Interviewer: What surface of the target does the binder cover?

Designer: The target is a p15/PC4 family transcriptional coactivator from Asticcacaulis. The binder, a nanobody, covers a long loop and the neighboring strands. Every complex here is a computed model, and every binding outcome is a prediction rather than a measurement.

Interviewer: The target sequence is MSDLPLPIGHVTKNATEEIRVALQEYKGLKLADIRVYGRFSAAKTFAPTAKGISFNPALLPELITLLQAAEAEARKRGLMGGGDA

The starting nanobody is QVQLQESGGGLVQAGGSLRLSCTTSGLTFDKYILSWFRQAPGEEREFVGAILDFPSFSDYADSVKGRFTISRDNAKNTFYLQMNSLKTEDTAVYYCAAIKYSRYRAGEEPDYWGQGTQVTVSS

Backbone model:
Amino acid sequence: MSDLPLPIGHVTKNATEEIRVALQEYKGLKLADIRVYGRFSAAKTFAPTAKGISFNPALLPELITLLQAAEAEARKRGLMGGGDA
Amino acid sequence: QVQLQESGGGLVQAGGSLRLSCTTSGLTFDKYILSWFRQAPGEEREFVGAILDFPSFSDYADSVKGRFTISRDNAKNTFYLQMNSLKTEDTAVYYCAAIKYSRYRAGEEPDYWGQGTQVTVSS
């Protein structure tokens, strides 16, 4: 129940990078973390990079709403994935 | 200036355990990905494992998962590689290494390296 860090999932960004979503704990703070993980050296391990944000998990509902709005606008403008509308 | 020095290598029988130390100066542990690599004769240096304080991260090469563990002691500016259930295939020079988290990008090599310590696992 209180097992942090808790990985939620990831999305492939490119051949060497993932976007990972996780719940984290840092100095007693419970955080949501969205972050680019990159292939570490030549290993198959992906390590966190500095490209990311950590924030109060209470902000997730508002962030989800904004991401849904961004998706809708991207579809309307024809921006969703390599020439696919 | 950042310096890393390994110690604790030696000869050990297969099935045994050994703990390597990496004594550091000039770095703040929570700002660095702390890692171990190894190189057997005639082979390329290979990843063993790495940890980061935040975001919380640890991972290991498949060949050592469940047998090797990285830990740290911030007060002593030292991090460790605990090696259990050693095999002859673990014979190598072991290097500790670090890269500042804020500078890390996919595919980069660690910025700072120790000199290496020999581990020899006899059958």
């Amino acid at each position: 129940m209180s097992d942090l860090p808790l990985p939620i999932g990831h999305v492939t960004k490119n051949a060497t990078e993932e976007i990972r979503v996780a719940l984290q704990e840092y100095k007693g703070l419970k955080l949501a973390d969205i972050r680019v993980y990159g292939r570490f050296s030549a290993a198959k391990t992906f390590a966190p990079t500095a490209k990311g944000i950590s924030f109060n998990p209470a902000l997730l509902p508002e962030l989800i709403t904004l991401l849904q709005a961004a998706e809708a606008e991207a579809r309307k403008r024809g921006l969703m994935g390599g020439g696919d509308a | 200036q950042v310096q890393l020095q390994e110690s604790g290598g030696g000869l050990v029988q297969a099935g045994g355990s050994l703990r390597l130390s990496c004594t550091t100066s000039g770095l703040t542990f929570d700002k660095y990905i702390l890692s171990w690599f190894r190189q057997a004769p005639g082979e390329e240096r290979e990843f063993v494992g790495a940890i980061l304080d935040f975001p919380s991260f640890s991972d290991y090469a498949d060949s050592v998962k469940g047998r090797f563990t990285i830990s740290r002691d911030n007060a002593k500016n030292t991090f460790y590689l605990q090696m259990n259930s050693l095999k002859t295939e673990d014979t190598a020079v072991y290097y500790c290494a670090a890269i500042k988290y804020s500078r890390y990008r996919a595919g980069e090599e660690p910025d700072y390296w120790g000199q290496g310590t020999q581990v020899t696992v006899s059958s």

Numbering is sequential along each chain, with no antibody scheme. Every mutation is in the binder, and each variant is compared with the baseline, the best design so far.

Take Y104G/G107Q, in CDR3. Tyr104 packs against target Phe40 and Ala47 to Thr49 and hydrogen-bonds to the backbone of Gly38 to Phe40. Gly107 makes a backbone hydrogen bond with target Arg39. Help, hindrance or neither?

Designer: Neither, by prediction, so the baseline stays. Both new residues only graze the target, and binder Ile33 loses Phe40. The contacts don't explain why so much loss is tolerated.

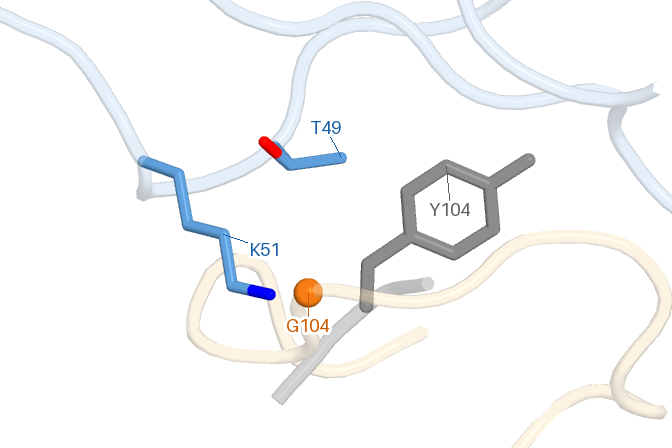
Y104G is shown near Thr49 and Lys51, with the old side chain gray, the new residue orange and the target's residues blue. Only one of the repeated predictions is pictured each time, with dashes for its possible hydrogen bonds; a bond that most other predictions lack is treated as absent in the text.

Interviewer: In F57I/G107Y, Gly107 changes along with CDR2's Phe57, which rests on target Phe46, Ala47 and Pro48. Is affinity gained or lost?

Designer: It is predicted to fall, and no reliable pose emerges. Branched isoleucine may fit that stretch less well than a flat ring, or tyrosine may crowd the loop.

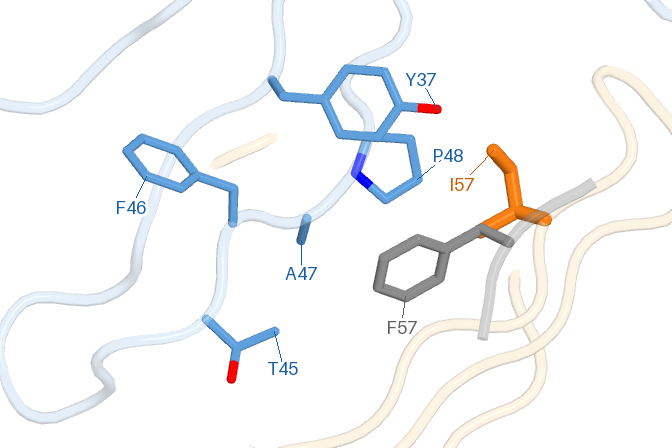
F57I is shown with target Tyr37 and Thr45 to Pro48.

Interviewer: D53S/S102P/G107R changes Gly107 and two marginal contacts: Asp53 brushes target Tyr26, and Ser102 brushes Ala50. Which way does binding move?

Designer: Downward in the prediction, with no trustworthy placement. Proline restricts the backbone and could reshape CDR3, but any of the three might be responsible.

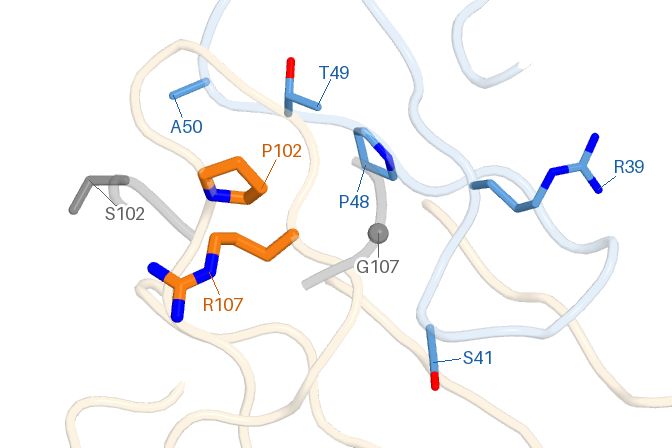
G107R and S102P are shown with target Arg39, Ser41 and Pro48 to Ala50.

Interviewer: S56K/F57H/S102G alters Phe57, Ser102 and CDR2's Ser56, which touches target Pro5 and bonds through its backbone to Gln24. Does it weaken binding?

Designer: Yes, that is the prediction, and the pose is uncertain. Histidine is smaller and more polar than phenylalanine, so it may cover the target's loop poorly.

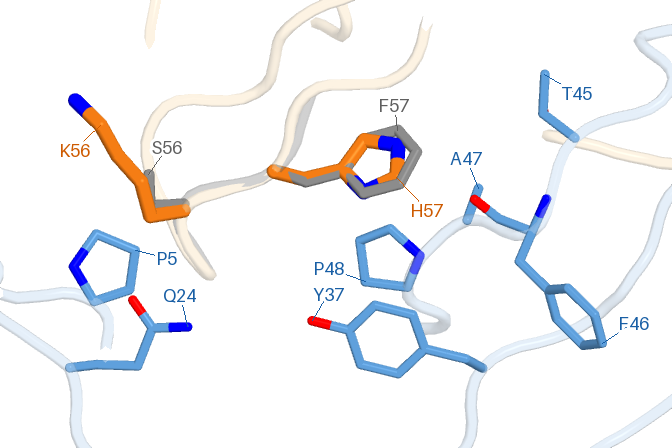
F57H and S56K are shown with target Pro5, Gln24, Tyr37 and Thr45 to Pro48.

Interviewer: Binder Ser35 sits against target Phe40, and CDR2's Leu52 against Pro48. Should we expect improvement from S35T/L52P?

Designer: No, expect a decline. The model finds no convincing arrangement. Proline removes a backbone hydrogen-bond donor and might distort the start of CDR2.

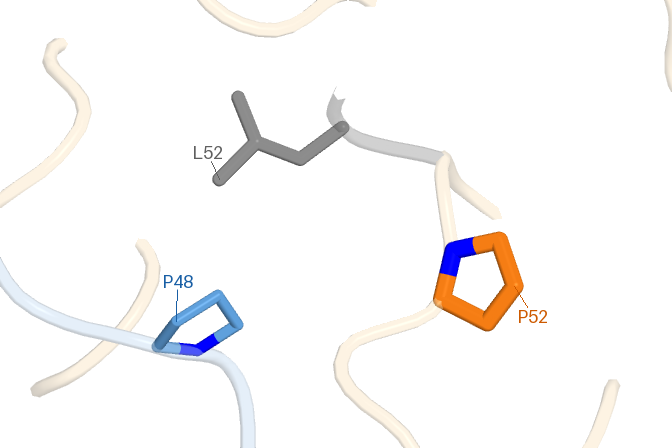
L52P is shown beside target Pro48.

Interviewer: Does S35I/F57Y hurt or help, given that Ser35 meets target Phe40 and Phe57 lies along Phe46 to Pro48?

Designer: Neither, as modeled, so it isn't kept. Ile35 still meets Phe40. Tyr57 packs against target Tyr37, Ala47 and Pro48 and hydrogen-bonds to the Phe46 backbone. Binder Ile33, Phe37 and Asp59 each lose some packing, perhaps offsetting that gain.

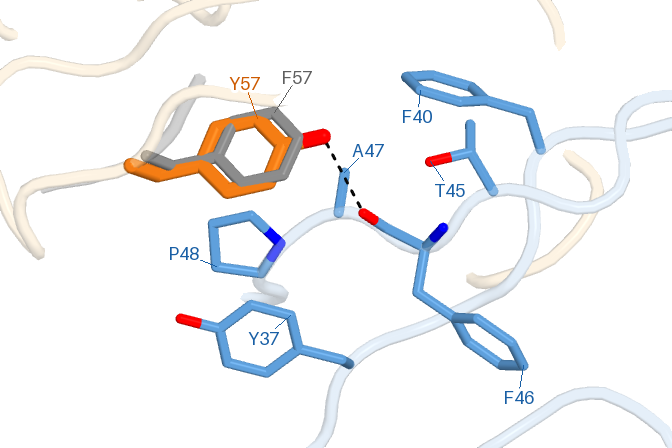
F57Y is shown with target Tyr37, Phe40 and Thr45 to Pro48.

Interviewer: What is your verdict on S102V/E108Y? These CDR3 residues only skim target Ala50 and Ser41, respectively.

Designer: A predicted hindrance, with no dependable pose. Such light contacts don't explain it, though both replacements are more hydrophobic and might change how the loop folds.

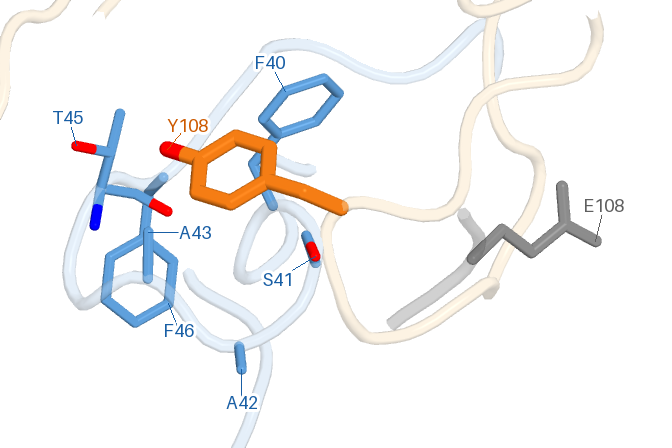
E108Y is shown with target Phe40 to Ala43, Thr45 and Phe46.

Interviewer: L52Y/Y104L replaces two residues touching target Pro48, with Tyr104 also bonding to the backbone around Arg39. Does affinity rise or fall?

Designer: Computed affinity falls, and the placement is unresolved. Since a variant with glycine at 104 holds level, I suspect crowding by Tyr52, though leucine could also fit badly.

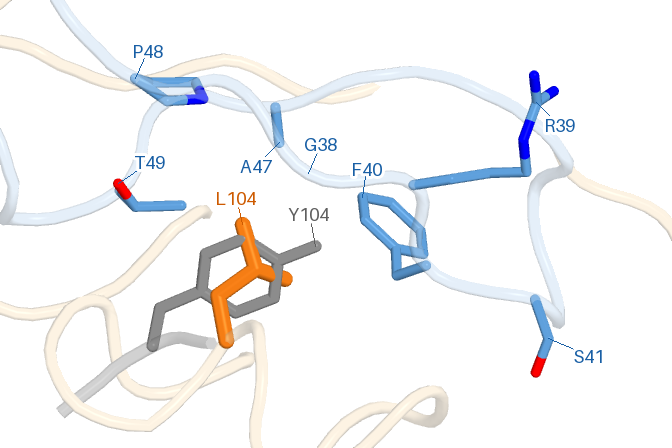
Y104L is shown with target Gly38 to Ser41 and Ala47 to Thr49.

Interviewer: S35I/S102G changes the serine against target Phe40 and the one grazing Ala50. In which direction does binding go?

Designer: Down, the model says, without a settled pose. S35I is tolerated alongside F57Y, so suspicion falls on Gly102, which may make CDR3 too flexible.

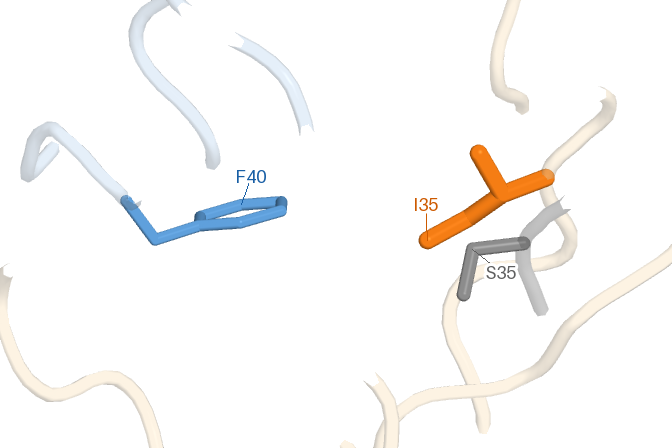
S35I is shown beside target Phe40.

Interviewer: Y104F/E109L removes the hydroxyl that bonds to the target's Gly38 to Phe40 backbone, and Glu109's hydrogen bond to target Ser41. Is binding weakened?

Designer: No, it is predicted to strengthen, and this becomes the baseline. Phe104 packs against target Gly38, Phe40 and Ala47 to Thr49, while Leu109 hardly reaches Ser41. Burying polar groups costs their bonds to water, so the lost hydrogen bonds may have been worth little. Either mutation could supply the gain.

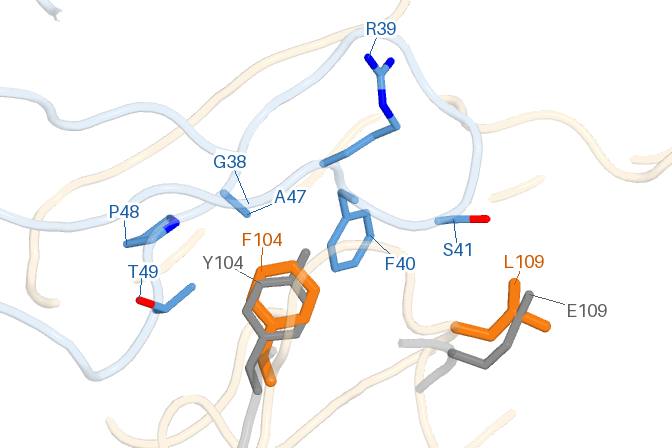
Y104F and E109L are shown with target Gly38 to Ser41 and Ala47 to Thr49.

Interviewer: Ser56 contacts target Pro5 and Gln24, and Leu109 grazes Ser41. Would S56Q/L109K improve the binder?

Designer: Yes, improvement is expected, and both are carried forward. Gln56 keeps those contacts and adds a hydrogen bond to the backbone of target Glu25, plausibly through its longer reach. Lys109 only brushes Ser41, but it may suit an exposed site better than leucine.

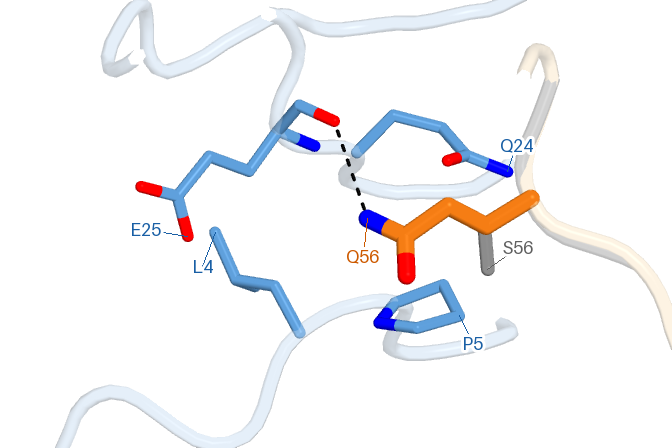
S56Q is shown with target Leu4, Pro5, Gln24 and Glu25.

Interviewer: Now D30S/Y101L/E108Q. CDR1's Asp30 skims target Tyr26. CDR3's Tyr101 covers Pro48 to Ala50 and hydrogen-bonds to Arg35 and the Thr49 backbone. Glu108 now shares a backbone bond with Ser41. Does this hurt or help?

Designer: It helps in the prediction and becomes the baseline. Leu101 keeps the packing without either hydrogen bond, Gln108 keeps the backbone bond, and Ser30 makes no lasting contact. A nonpolar side chain may be enough at 101, though removing two negative charges could also matter.

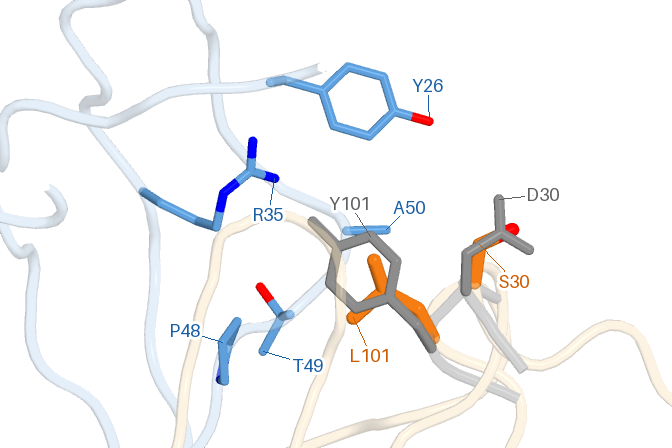
Y101L and D30S are shown with target Tyr26, Arg35 and Pro48 to Ala50.

Interviewer: Q56S/L101Y reverts the glutamine that reaches target Glu25 and the leucine on Pro48 to Ala50. Your verdict?

Designer: A hindrance, by prediction. Tyr101 regains both hydrogen bonds, while Ser56 loses the one to Glu25. That supports Gln56, Leu101 or both, and shows that more hydrogen bonds need not mean a better design.

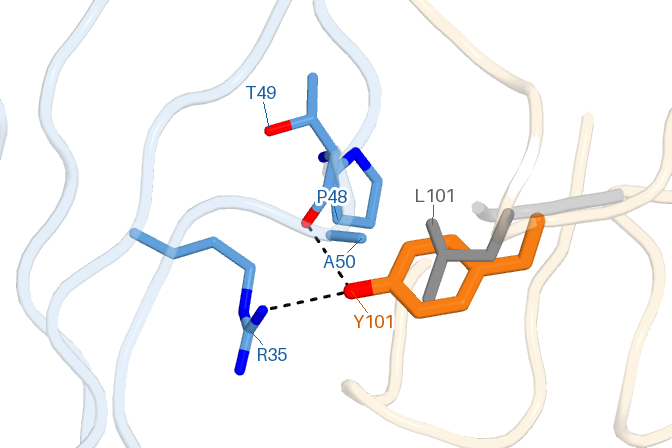
L101Y is shown with target Arg35 and Pro48 to Ala50.

Interviewer: Q56T/I99L changes Gln56, at target Pro5, Gln24 and Glu25, and CDR3's Ile99, against Phe40. Is there a gain or a loss?

Designer: Neither is predicted, so the baseline stands. Thr56 trades the Glu25 bond for an extra one to Gln24, and Leu99 still meets Phe40. Both look like even exchanges.

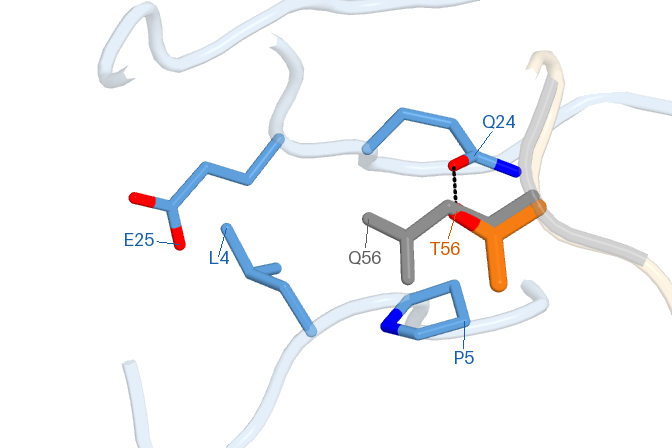
Q56T is shown with target Leu4, Pro5, Gln24 and Glu25.

Interviewer: Phe57 now spans target Tyr37 and Thr45 to Pro48, and Phe104 lies between Phe40 and Pro48. Where does F57M/F104S take binding?

Designer: Sharply downward, as computed, with no credible pose. Losing both rings probably strips much of the cover from the target's loop. The earlier tolerance of Gly104 cautions against blaming serine alone.

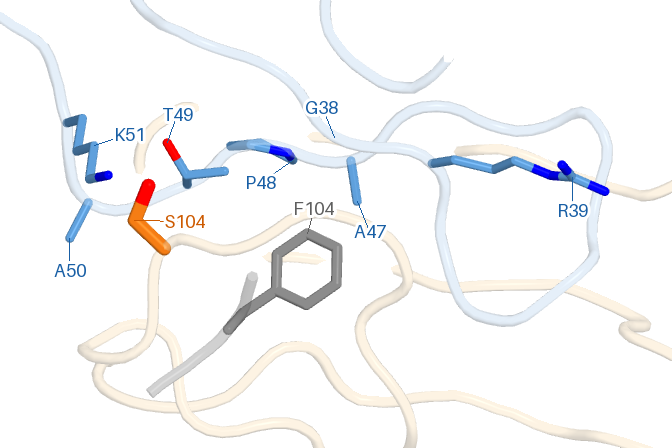
F104S is shown with target Gly38, Arg39 and Ala47 to Lys51.

Interviewer: Does L52Q/S102T weaken binding? Leu52 rests on target Pro48, and Ser102 just reaches Ala50.

Designer: Yes, by a large predicted margin, and the pose is unreliable. A polar amide may suit the proline ring poorly. However, every variant that changes Ser102 also declines, so the cause is ambiguous.

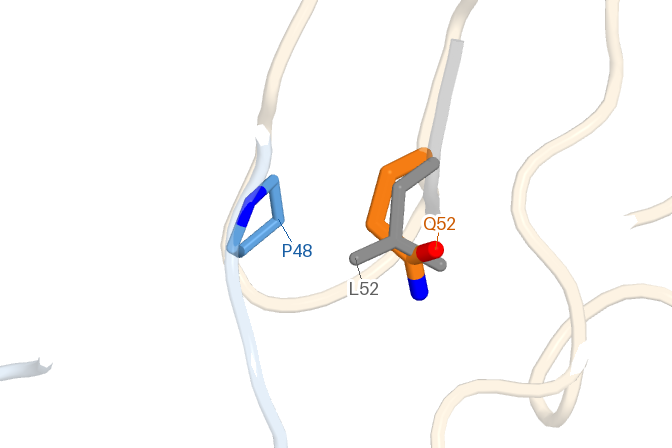
L52Q is shown beside target Pro48.

Interviewer: F57Y/D59T alters the ring lying along target Thr45 to Pro48, and Asp59, which packs against and hydrogen-bonds to Thr45. Should we expect improvement?

Designer: No, expect a steep decline. Tyr57 again bonds to the Phe46 backbone but leaves Thr45, which Thr59 only grazes. Binder Ala106 also loses target Glu17. Because F57Y is tolerated in an earlier variant, the lost Asp59 bond is the likelier cause.

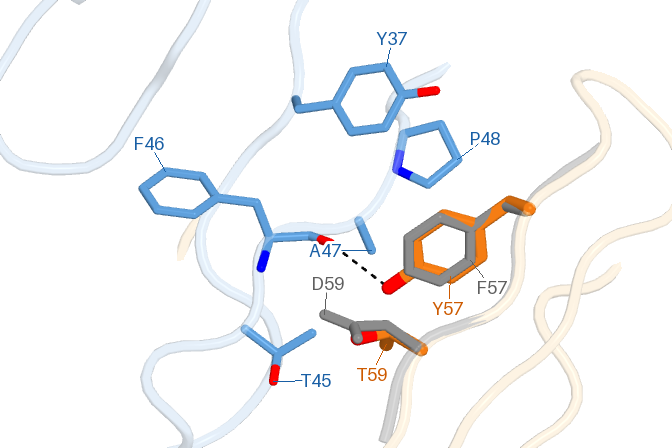
F57Y and D59T are shown with target Tyr37 and Thr45 to Pro48.

Interviewer: Binder Ser35 meets target Phe40, and CDR2's Phe54 lies across target Gln24, Tyr26, Leu31 and Ser54. Does S35P/F54S hurt or help?

Designer: It hurts badly in the prediction, leaving no clear placement. Serine probably cannot cover that patch of strands, and proline may disrupt the binder's own sheet.

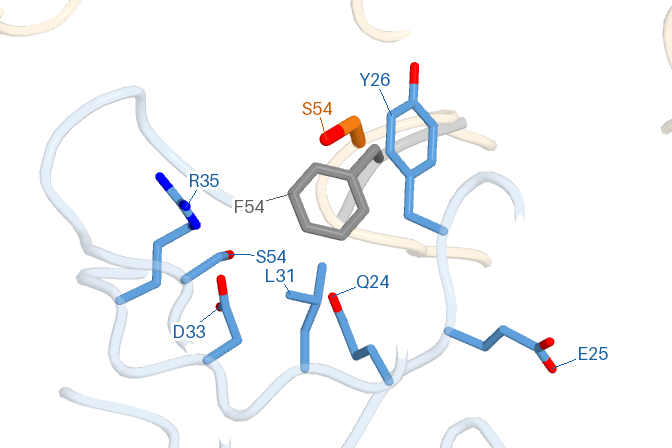
F54S is shown with target Gln24 to Tyr26, Leu31, Asp33, Arg35 and Ser54.

Interviewer: What about I33L/I99F/L101A? Both isoleucines touch target Phe40, and Leu101 covers Pro48 to Ala50.

Designer: A major hindrance, as modeled. Leu33 and Phe99 still touch Phe40, but Ala101 only skims Ala50. Binder Ser35 loses Phe40, Phe37 loses Ser41, and Phe57 loses Thr45. Alanine seems too short, and the added bulk at 99 may displace the target's loop.

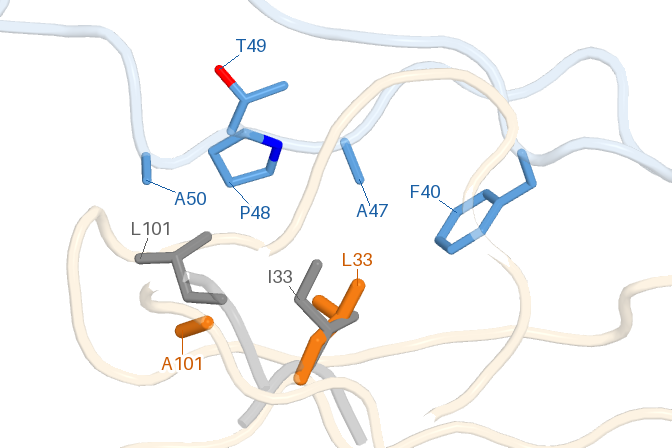
I33L and L101A are shown with target Phe40 and Ala47 to Ala50.

Interviewer: Which design comes out best overall?

Designer: The one carrying D30S/S56Q/Y101L/Y104F/E108Q/E109K. It is predicted to bind far better than the start, with moderate confidence in the interface.

Its sequence is QVQLQESGGGLVQAGGSLRLSCTTSGLTFSKYILSWFRQAPGEEREFVGAILDFPQFSDYADSVKGRFTISRDNAKNTFYLQMNSLKTEDTAVYYCAAIKLSRFRAGQKPDYWGQGTQVTVSS

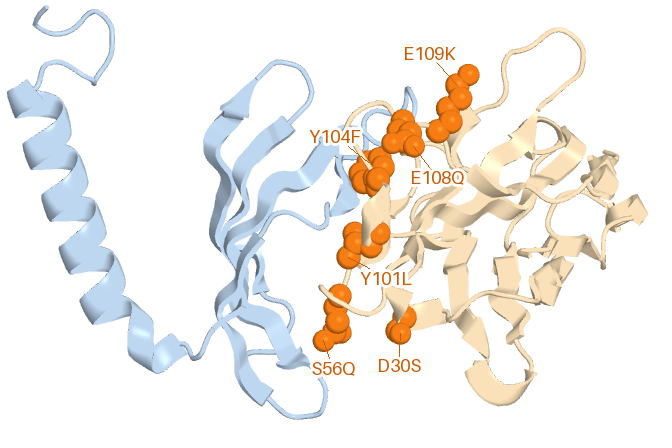
The final complex is shown with the target pale blue, the binder pale orange and the side chains that differ from the start as orange spheres.

Interviewer: So what does this target want from a binder?

Designer: The predictions favor close, largely nonpolar packing around its long loop. Target Phe40 is surrounded by binder Ile33, Ser35, Phe37, Phe47, Ile99, Phe104 and Pro110. The stretch around target Pro48 favors leucine at binder 52 and 101, phenylalanine at 104 and an aromatic ring at 57. Binder Phe54 covers the strands near target Tyr26.

Among polar contacts, they favor Asp59 bonding to target Thr45, glutamine or threonine at 56 near Gln24 and Glu25, and backbone bonds from 107 and 108 to Arg39 and Ser41. Binder Asp62 also forms a salt bridge with target Lys44, and the best design does without the acidic side chains at 30, 108 and 109.

They argue against introducing prolines, shrinking Phe54, Phe57 or Leu101, replacing Leu52, Asp59 or Ser102, and valuing a tyrosine for its hydrogen bonds alone. Since every variant combines mutations, these preferences for single positions remain inferences.